Researcher: This site on an IPExxxVDY family protein from Bacteroidota mixes greasy side chains with charged and polar ones. How does a binder cover the first kind without stranding the others away from water?

The target is: MKKISFDFKTNLPGLSMVYAIPPSSLKRVRRDYTHENFFLELVNLEQIIEFYFTDDTAQFKQVGENNGYKTELILVAPKDQPVNRNIFRELLAGYWFVLFVDQNNYIRLIGTEENQLRFSLEASTSGRNQVNCSFAGYQDEQALFIENSGINIL

The starting minibinder, of 82 residues, is: SPRVELGPGPVTAEDLRRLVARYHDRRAERLREARASGDPEAERKVLARFGLAAIFLRAAVEANAAGETVSKRVFRRINDRI

The predicted pose of the binder on its target:
Amino acid sequence: MKKISFDFKTNLPGLSMVYAIPPSSLKRVRRDYTHENFFLELVNLEQIIEFYFTDDTAQFKQVGENNGYKTELILVAPKDQPVNRNIFRELLAGYWFVLFVDQNNYIRLIGTEENQLRFSLEASTSGRNQVNCSFAGYQDEQALFIENSGINIL
Amino acid sequence: SPRVELGPGPVTAEDLRRLVARYHDRRAERLREARASGDPEAERKVLARFGLAAIFLRAAVEANAAGETVSKRVFRRINDRI
């Protein structure tokens, strides 16, 4: 009998950090499915976009289907401001990988070399001024758990 | 371990060597504190935070070794997170 394992540590919902990575900044993902080791190699770091978002608004969802995984990450940026319009235009025009950290401190990557994510937004003043952001796409594998030991810093 | 101060010019190889040294010192310090705290999640939080910083720091070191410019913004974000 195989068992789905659970540790006794605190389990918190949501995400703590979100980064949008353009394809030009992803050099390679080294995949080791035997050891579940997925190593992220980045370049052109100035092109990576760090999100600031309203606490508890960032969520990741992935739905397994016959032909792969419908993948979505949503978040709410506080208020629409002129200073951010160039960044949002870049997000809307591009294709993206997303690197994120959940509140249980697991680091994951979504998007694949074959199928990157698309960005969309909805700006609203209804209730409060905010920008509802979404990254969505379809990929042939689940989100990768990214190796985080720092073992390869020279 | 104090933050690495940057001069007016571009980020240098020496700046990055100092940031790597700070990374290791801060990681060891934060892990010691987490293990002493009795909080079961404290060590995992340190490992995730420093693991994310390591991904960016390695890329910055490799870019500098290849003769590419590392932006002060990237450097400051890594410095601030550790």
């Amino acid at each position: 009998m195989k068992k789905i394992s659970f540790d006794f540590k605190t389990n918190l919902p949501g995400l703590s950090m979100v980064y949008a990575i353009p394809p030009s900044s992803l050099k390679r993902v080294r995949r080791d499915y035997t050891h579940e080791n997925f190593f992220l190699e980045l370049v052109n770091l100035e092109q990576i976009i760090e999100f600031y978002f309203t606490d508890d608004t960032a969520q990741f969802k992935q739905v397994g289907e016959n032909n792969g995984y419908k993948t979505e990450l949503i978040l709410v940026a506080p208020k629409d401001q002129p200073v951010n319009r160039n960044i949002f235009r870049e997000l809307l025009a591009g294709y993206w990988f997303v690197l994120f950290v959940d509140q249980n401190n697991y680091i994951r990557l979504i998007g694949t070399e074959e199928n990157q994510l698309r960005f969309s937004l909805e700006a609203s003043t209804s209730g409060r001024n905010q920008v509802n952001c979404s990254f969505a796409g379809y990929q042939d594998e689940q989100a990768l758990f990214i190796e985080n030991s720092g073992i390869n810093i020279l | 371990s104090p933050r690495v101060e940057l001069g007016p010019g571009p980020v240098t190889a020496e700046d990055l060597r100092r940031l790597v040294a700070r990374y290791h010192d801060r990681r060891a310090e934060r892990l010691r504190e987490a293990r002493a705290s009795g909080d079961p999640e404290a060590e995992r939080k340190v490992l995730a935070r420093f693991g994310l910083a390591a991904i960016f720091l390695r890329a910055a070191v490799e870019a500098n070794a290849a003769g590419e410019t590392v932006s002060k913004r990237v450097f400051r974000r890594i410095n601030d997170r550790i």

Modeller: All structures and outcomes here are computed, with no experiment behind them. The binder's second helix lies across target Met17, Tyr19, Leu40 and Leu42, its first touches target Ile153, and its third forms salt bridges with target Glu50.

Researcher: What does glutamine in place of binder Ile55 do?

Modeller: The modelled interaction gets weaker. Isoleucine, on the second helix, rests against target Leu40 and Leu42. Glutamine instead hydrogen-bonds to the target backbone at Leu40 and Glu147, which apparently cannot repay the lost hydrophobic contact.

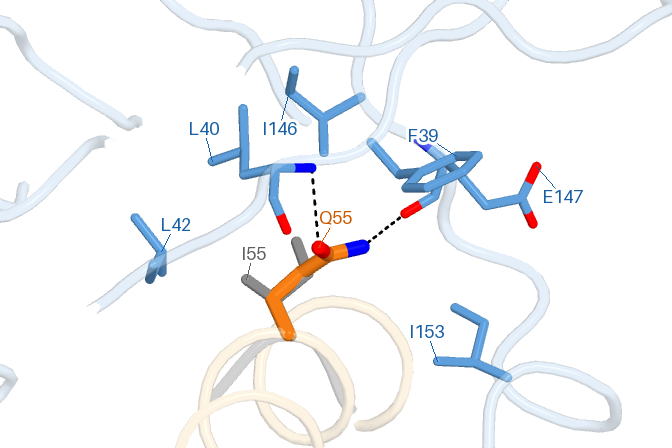
Glutamine in place of Ile55 near target Leu40, Leu42 and Glu147, with the old side chain gray, the new orange and target residues blue. Throughout, dashed lines are the polar contacts of just the one model drawn; some don't hold up in repeat predictions, and the text doesn't count them.

Researcher: And isoleucine in place of Ala54, with tyrosine in place of Phe56?

Modeller: That variant is predicted to bind far worse. Originally, Ala54 meets target Ile153, and Phe56 meets target Tyr19 and Leu42. With both enlarged, the binder cannot be placed reliably. Crowding is plausible, but neither mutation can be singled out.

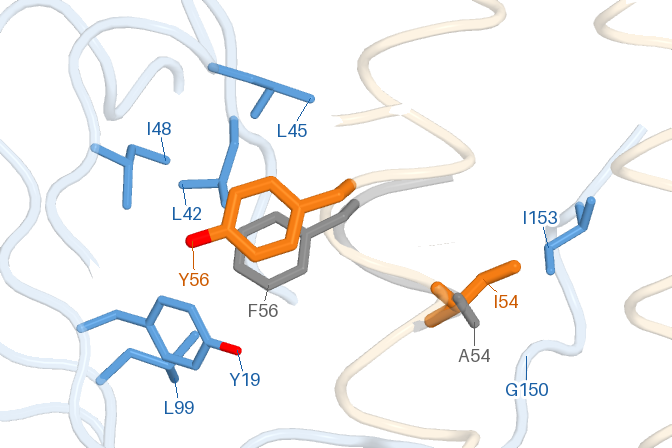
Isoleucine in place of Ala54 and tyrosine in place of Phe56, overlaid on the earlier pose near target Tyr19, Leu42 and Ile153.

Researcher: Glutamate in place of Ala36, and serine in place of Gly51?

Modeller: Predicted binding weakens greatly. Position 36 has no stable target contact either way. Gly51 grazes target Ile107 and Asn148, whereas serine holds no contact and the binder shifts. That close approach may leave little room for a side chain.

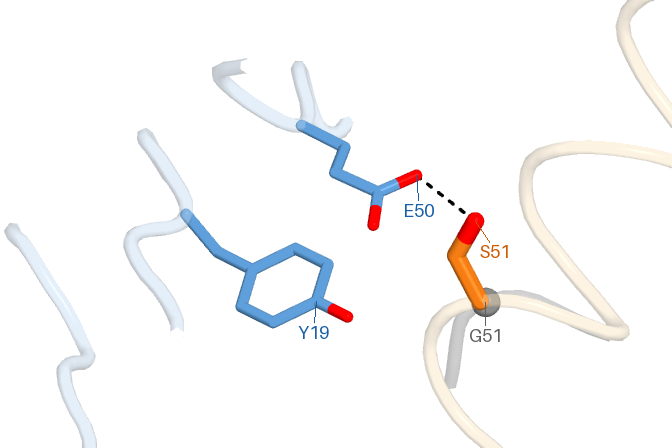
Serine in place of Gly51, with the old binder overlaid on the new pose and target Tyr19 and Glu50 drawn.

Researcher: What about valine in place of His24, with methionine in place of Leu57?

Modeller: The pair is predicted to be very damaging. Leu57 lies against target Ile153, which His24 brushes from the first helix. The variant has no dependable docking arrangement, so contacts cannot identify the cause.

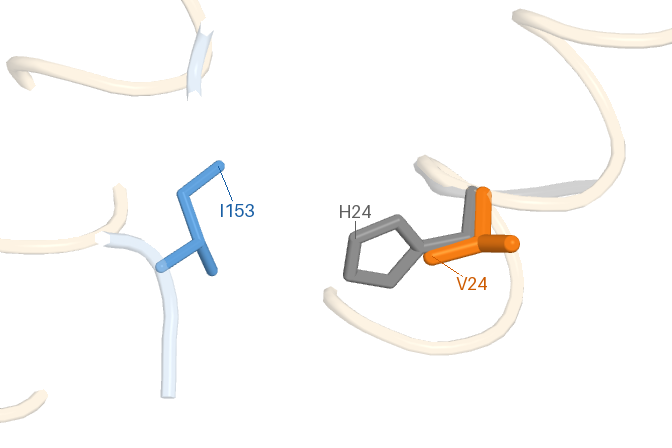
Valine in place of His24, overlaid on the earlier pose beside target Ile153.

Researcher: Threonine in place of Ala60?

Modeller: The modelled interaction gets much weaker. Alanine only skims target Leu45, yet threonine leaves the binder's placement uncertain. Its branched side chain may fit poorly or unsettle the second helix.

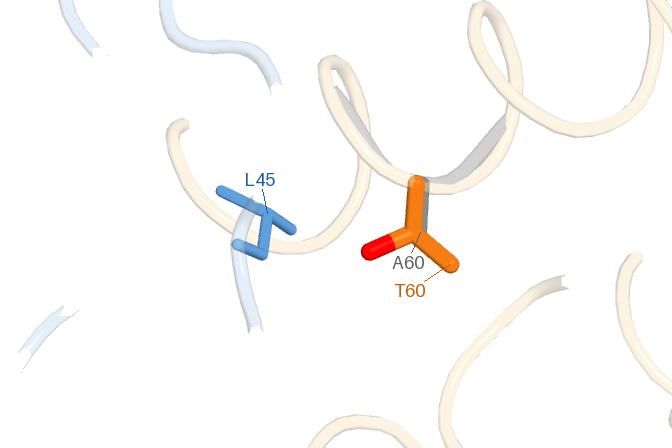
Threonine in place of Ala60, overlaid on the earlier pose beside target Leu45.

Researcher: How about glutamine in place of Arg58, and histidine in place of Glu62?

Modeller: This is predicted to bind better, replacing the start as the best design so far. Glutamine touches target Asn152 as arginine does, and neither residue at 62 has a lasting target contact. Two charges disappear, but the contacts do not explain the gain.

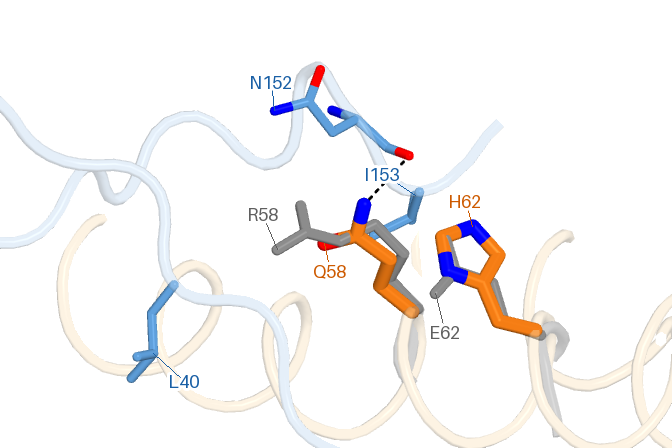
Glutamine in place of Arg58 and histidine in place of Glu62, with target Leu40, Asn152 and Ile153.

Researcher: On that design, tyrosine in place of Val20 and histidine in place of Gly51?

Modeller: Together they are predicted to weaken binding sharply. Both original residues make only glancing contacts. Tyr20 now reaches target Ile153, and His51 meets target Ile107, Glu147 and Asn148, hydrogen-bonding to the last one's backbone. However, binder Leu52, Ile55 and Gln58 lose contacts, suggesting that the added bulk props the helix away.

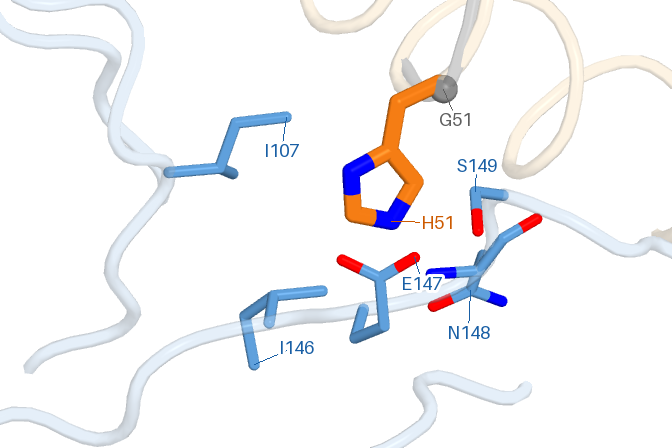
Histidine in place of Gly51 near target Ile107, Glu147 and Asn148.

Researcher: Lysine in place of Arg44, plus arginine in place of Leu57?

Modeller: The variant is predicted to bind much worse, and no trustworthy complex emerges. Lysine keeps the positive charge that Arg44 holds near target Lys9, while arginine puts charge where leucine covers target Ile153. The latter looks chemically costly, though either could contribute.

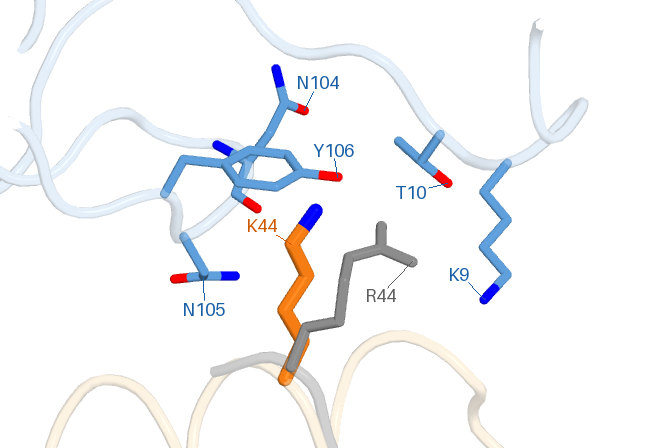
Lysine in place of Arg44, overlaid on the earlier pose near target Lys9 and Asn105.

Researcher: Phenylalanine in place of Ala59, with isoleucine in place of Ser71?

Modeller: These are predicted to be severely damaging. Ala59 nestles against target Leu42 and Leu45, and Ser71, in a loop, hydrogen-bonds to target Glu46. The variant's position is unresolved, perhaps because the ring is too large and isoleucine's side chain cannot make that bond.

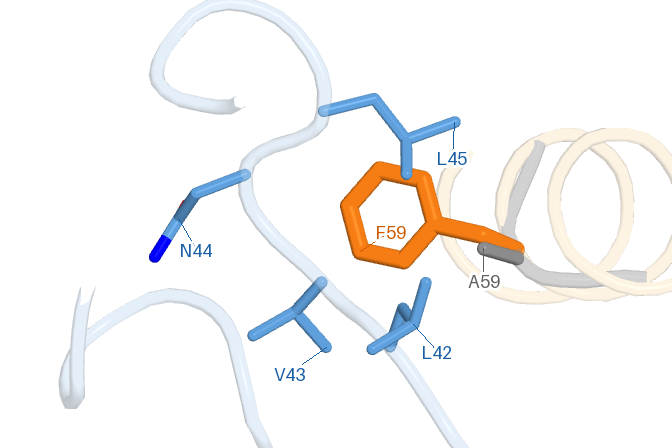
Phenylalanine in place of Ala59, overlaid on the earlier pose near target Leu42 and Leu45.

Researcher: What does isoleucine in place of Phe56 do?

Modeller: It is predicted to weaken binding greatly. The ring lies against target Tyr19 and Leu42, but isoleucine meets target Ile151 as the binder moves, and binder Tyr23 and Ile55 lose their hold on target Ile153 and Leu40, respectively. Shape seems to matter here as well as greasiness.

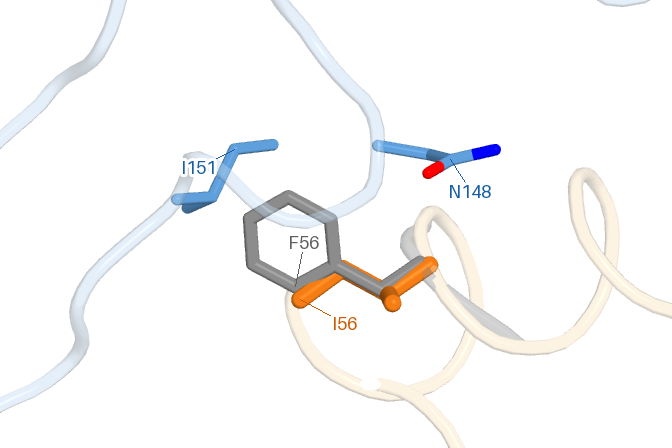
Isoleucine in place of Phe56, with the old binder overlaid on the new pose near target Asn148 and Ile151.

Researcher: And tyrosine in place of Ile55?

Modeller: The modelled interaction gets stronger, so tyrosine is carried forward. Where isoleucine touches target Leu40 and Leu42, tyrosine spans target Phe39, Leu40, Ile146, Glu147 and Ile153 and hydrogen-bonds to Glu147's backbone. Glutamine also reaches that backbone, so the advantage probably lies in combining the bond with broad ring packing.

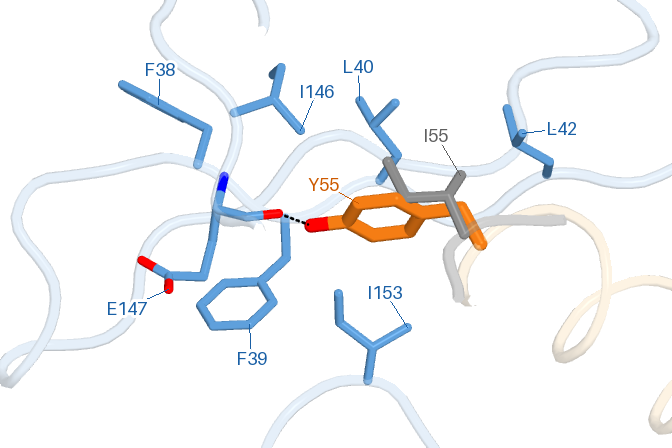
Tyrosine in place of Ile55 near target Phe39, Leu40, Ile146 and Glu147.

Researcher: Lysine in place of Arg81?

Modeller: That is predicted to be tolerated, with essentially no change. On the third helix, lysine preserves arginine's hydrogen bond to target Tyr19 and salt bridge with target Glu50. The best design so far keeps arginine.

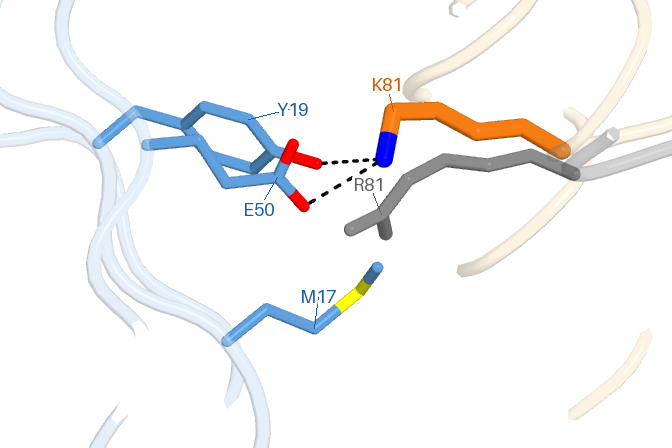
Lysine in place of Arg81 near target Met17, Tyr19 and Glu50.

Researcher: Glycine in place of Ala54, with phenylalanine in place of Arg81?

Modeller: The combination is predicted to be advantageous, and both are kept. Phe81 trades arginine's polar links for contact with target Met17. Ala54 presses on target Ile153 and Leu154, while glycine merely brushes target Ile151 and Ile153, and binder Tyr23 and Leu57 switch from target Leu154 to Ile153. Extra hydrophobic cover or room for that target loop could be responsible.

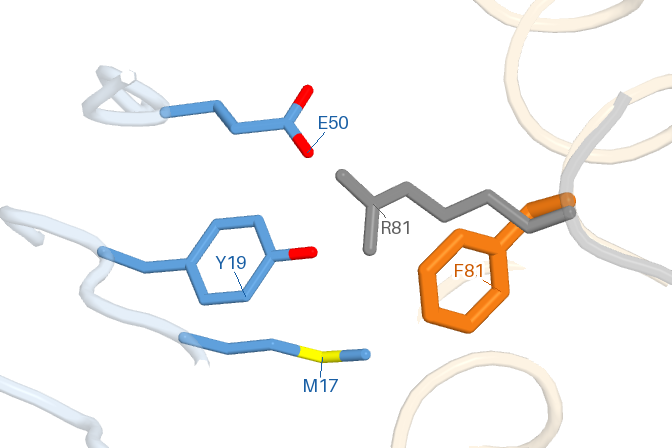
Phenylalanine in place of Arg81 near target Met17, Tyr19 and Glu50.

Researcher: What about glutamate in place of Arg44, and phenylalanine in place of Leu52?

Modeller: Predicted binding becomes far weaker. Position 44 swaps a salt bridge with target Asp7 for one with target Lys9, and stops touching target Asn105. Phe52 retains leucine's contacts with target Met17, Leu99, Val101 and Ile107, adding Tyr19. These reasonable-looking contacts leave the drop unexplained.

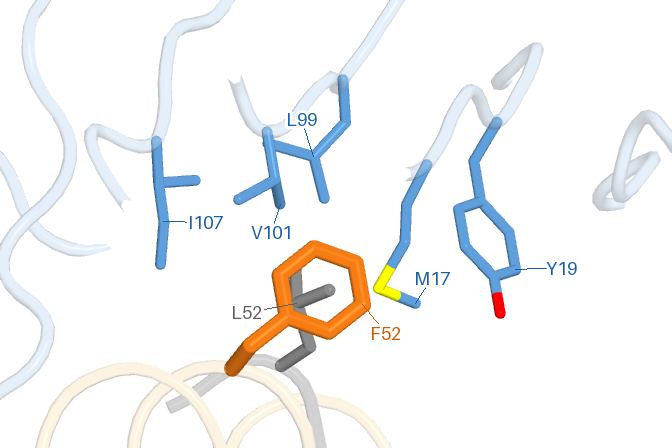
Phenylalanine in place of Leu52 among target Met17, Tyr19, Leu99, Val101 and Ile107.

Researcher: Methionine in place of Phe56, plus histidine in place of Ser71?

Modeller: This variant is predicted to bind worse. Methionine keeps the ring's contacts with target Tyr19 and Leu45 but loses Leu42, and histidine touches target Glu46 without serine's hydrogen bond. Either loss could matter.

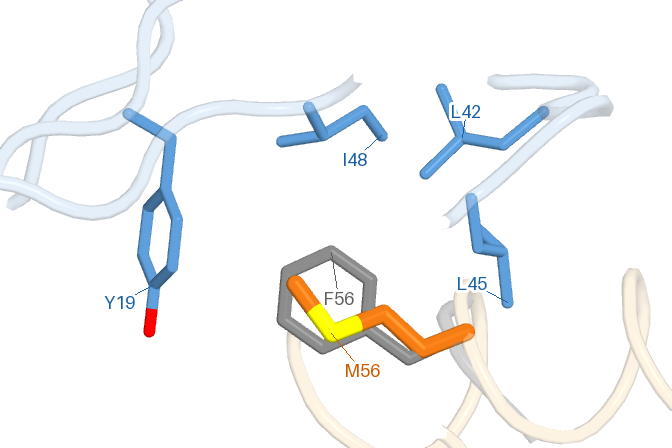
Methionine in place of Phe56 near target Tyr19, Leu42 and Leu45.

Researcher: Proline in place of Tyr55, with arginine in place of Phe81?

Modeller: The modelled interaction gets much weaker, with no reliable placement. The mutations remove tyrosine's broad contacts and the ring against target Met17. Proline tends to break helices and arginine is accommodated in earlier designs, so proline is the likelier cause, though it is not isolated.

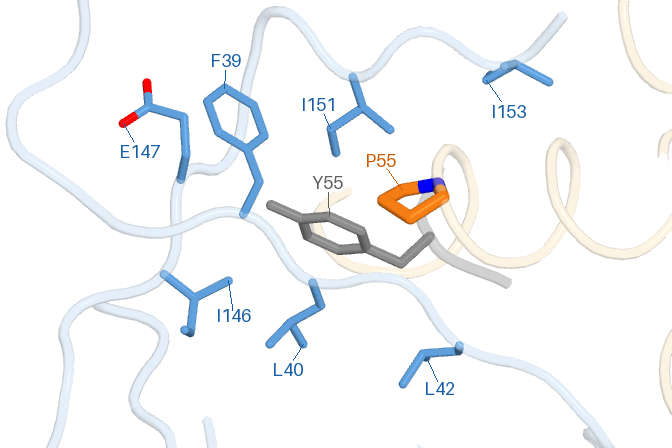
Proline in place of Tyr55, overlaid on the earlier pose near target Phe39, Leu40 and Glu147.

Researcher: And isoleucine in place of Tyr55?

Modeller: The reversal is predicted to weaken binding, so tyrosine stays. Isoleucine returns to target Leu40 and Leu42, giving up target Phe39, Ile146, Ile151 and the Glu147 backbone bond. A new hydrogen bond from binder Arg27 to target Ser149's backbone apparently does not compensate.

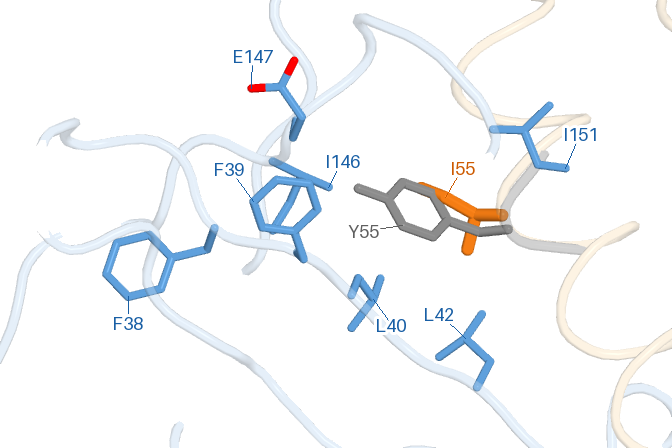
Isoleucine in place of Tyr55 near target Phe39, Leu40, Leu42 and Glu147.

Researcher: Which design comes out best overall?

Modeller: The one carrying Gly54, Tyr55, Gln58, His62 and Phe81, which has a confidently modelled interface and is predicted to bind far better than the start.

Its sequence is: SPRVELGPGPVTAEDLRRLVARYHDRRAERLREARASGDPEAERKVLARFGLAGYFLQAAVHANAAGETVSKRVFRRINDFI

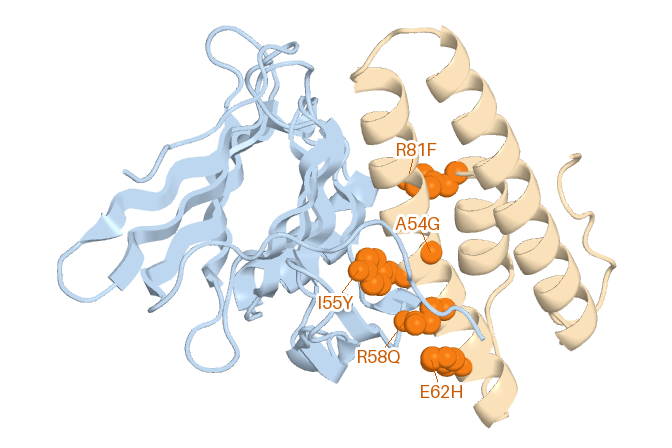
The whole final complex, with the target pale blue, the binder pale orange and side chains that differ from the start as orange spheres.

Researcher: What does this target want from a binder?

Modeller: The predictions favor a hydrophobic second helix: leucine at 52 over the target's strands, phenylalanine at 56 against target Tyr19 and Leu42, and leucine at 57 beside target Ile153. The clearest preference is tyrosine at 55, which packs widely while bonding to the target backbone.

Around that core, the favored design keeps binder Arg44, Ser71 and Arg77 paired with target Asp7, Glu46 and Glu50, respectively. Gln58 with His62, and Gly54 with Phe81, are supported only as pairs.

The predictions also favor staying small at 51, 59 and 60, although only 60 is changed alone. They argue against giving up the rings at 55 and 56 and, less certainly, against charge at 57 or proline within the helix.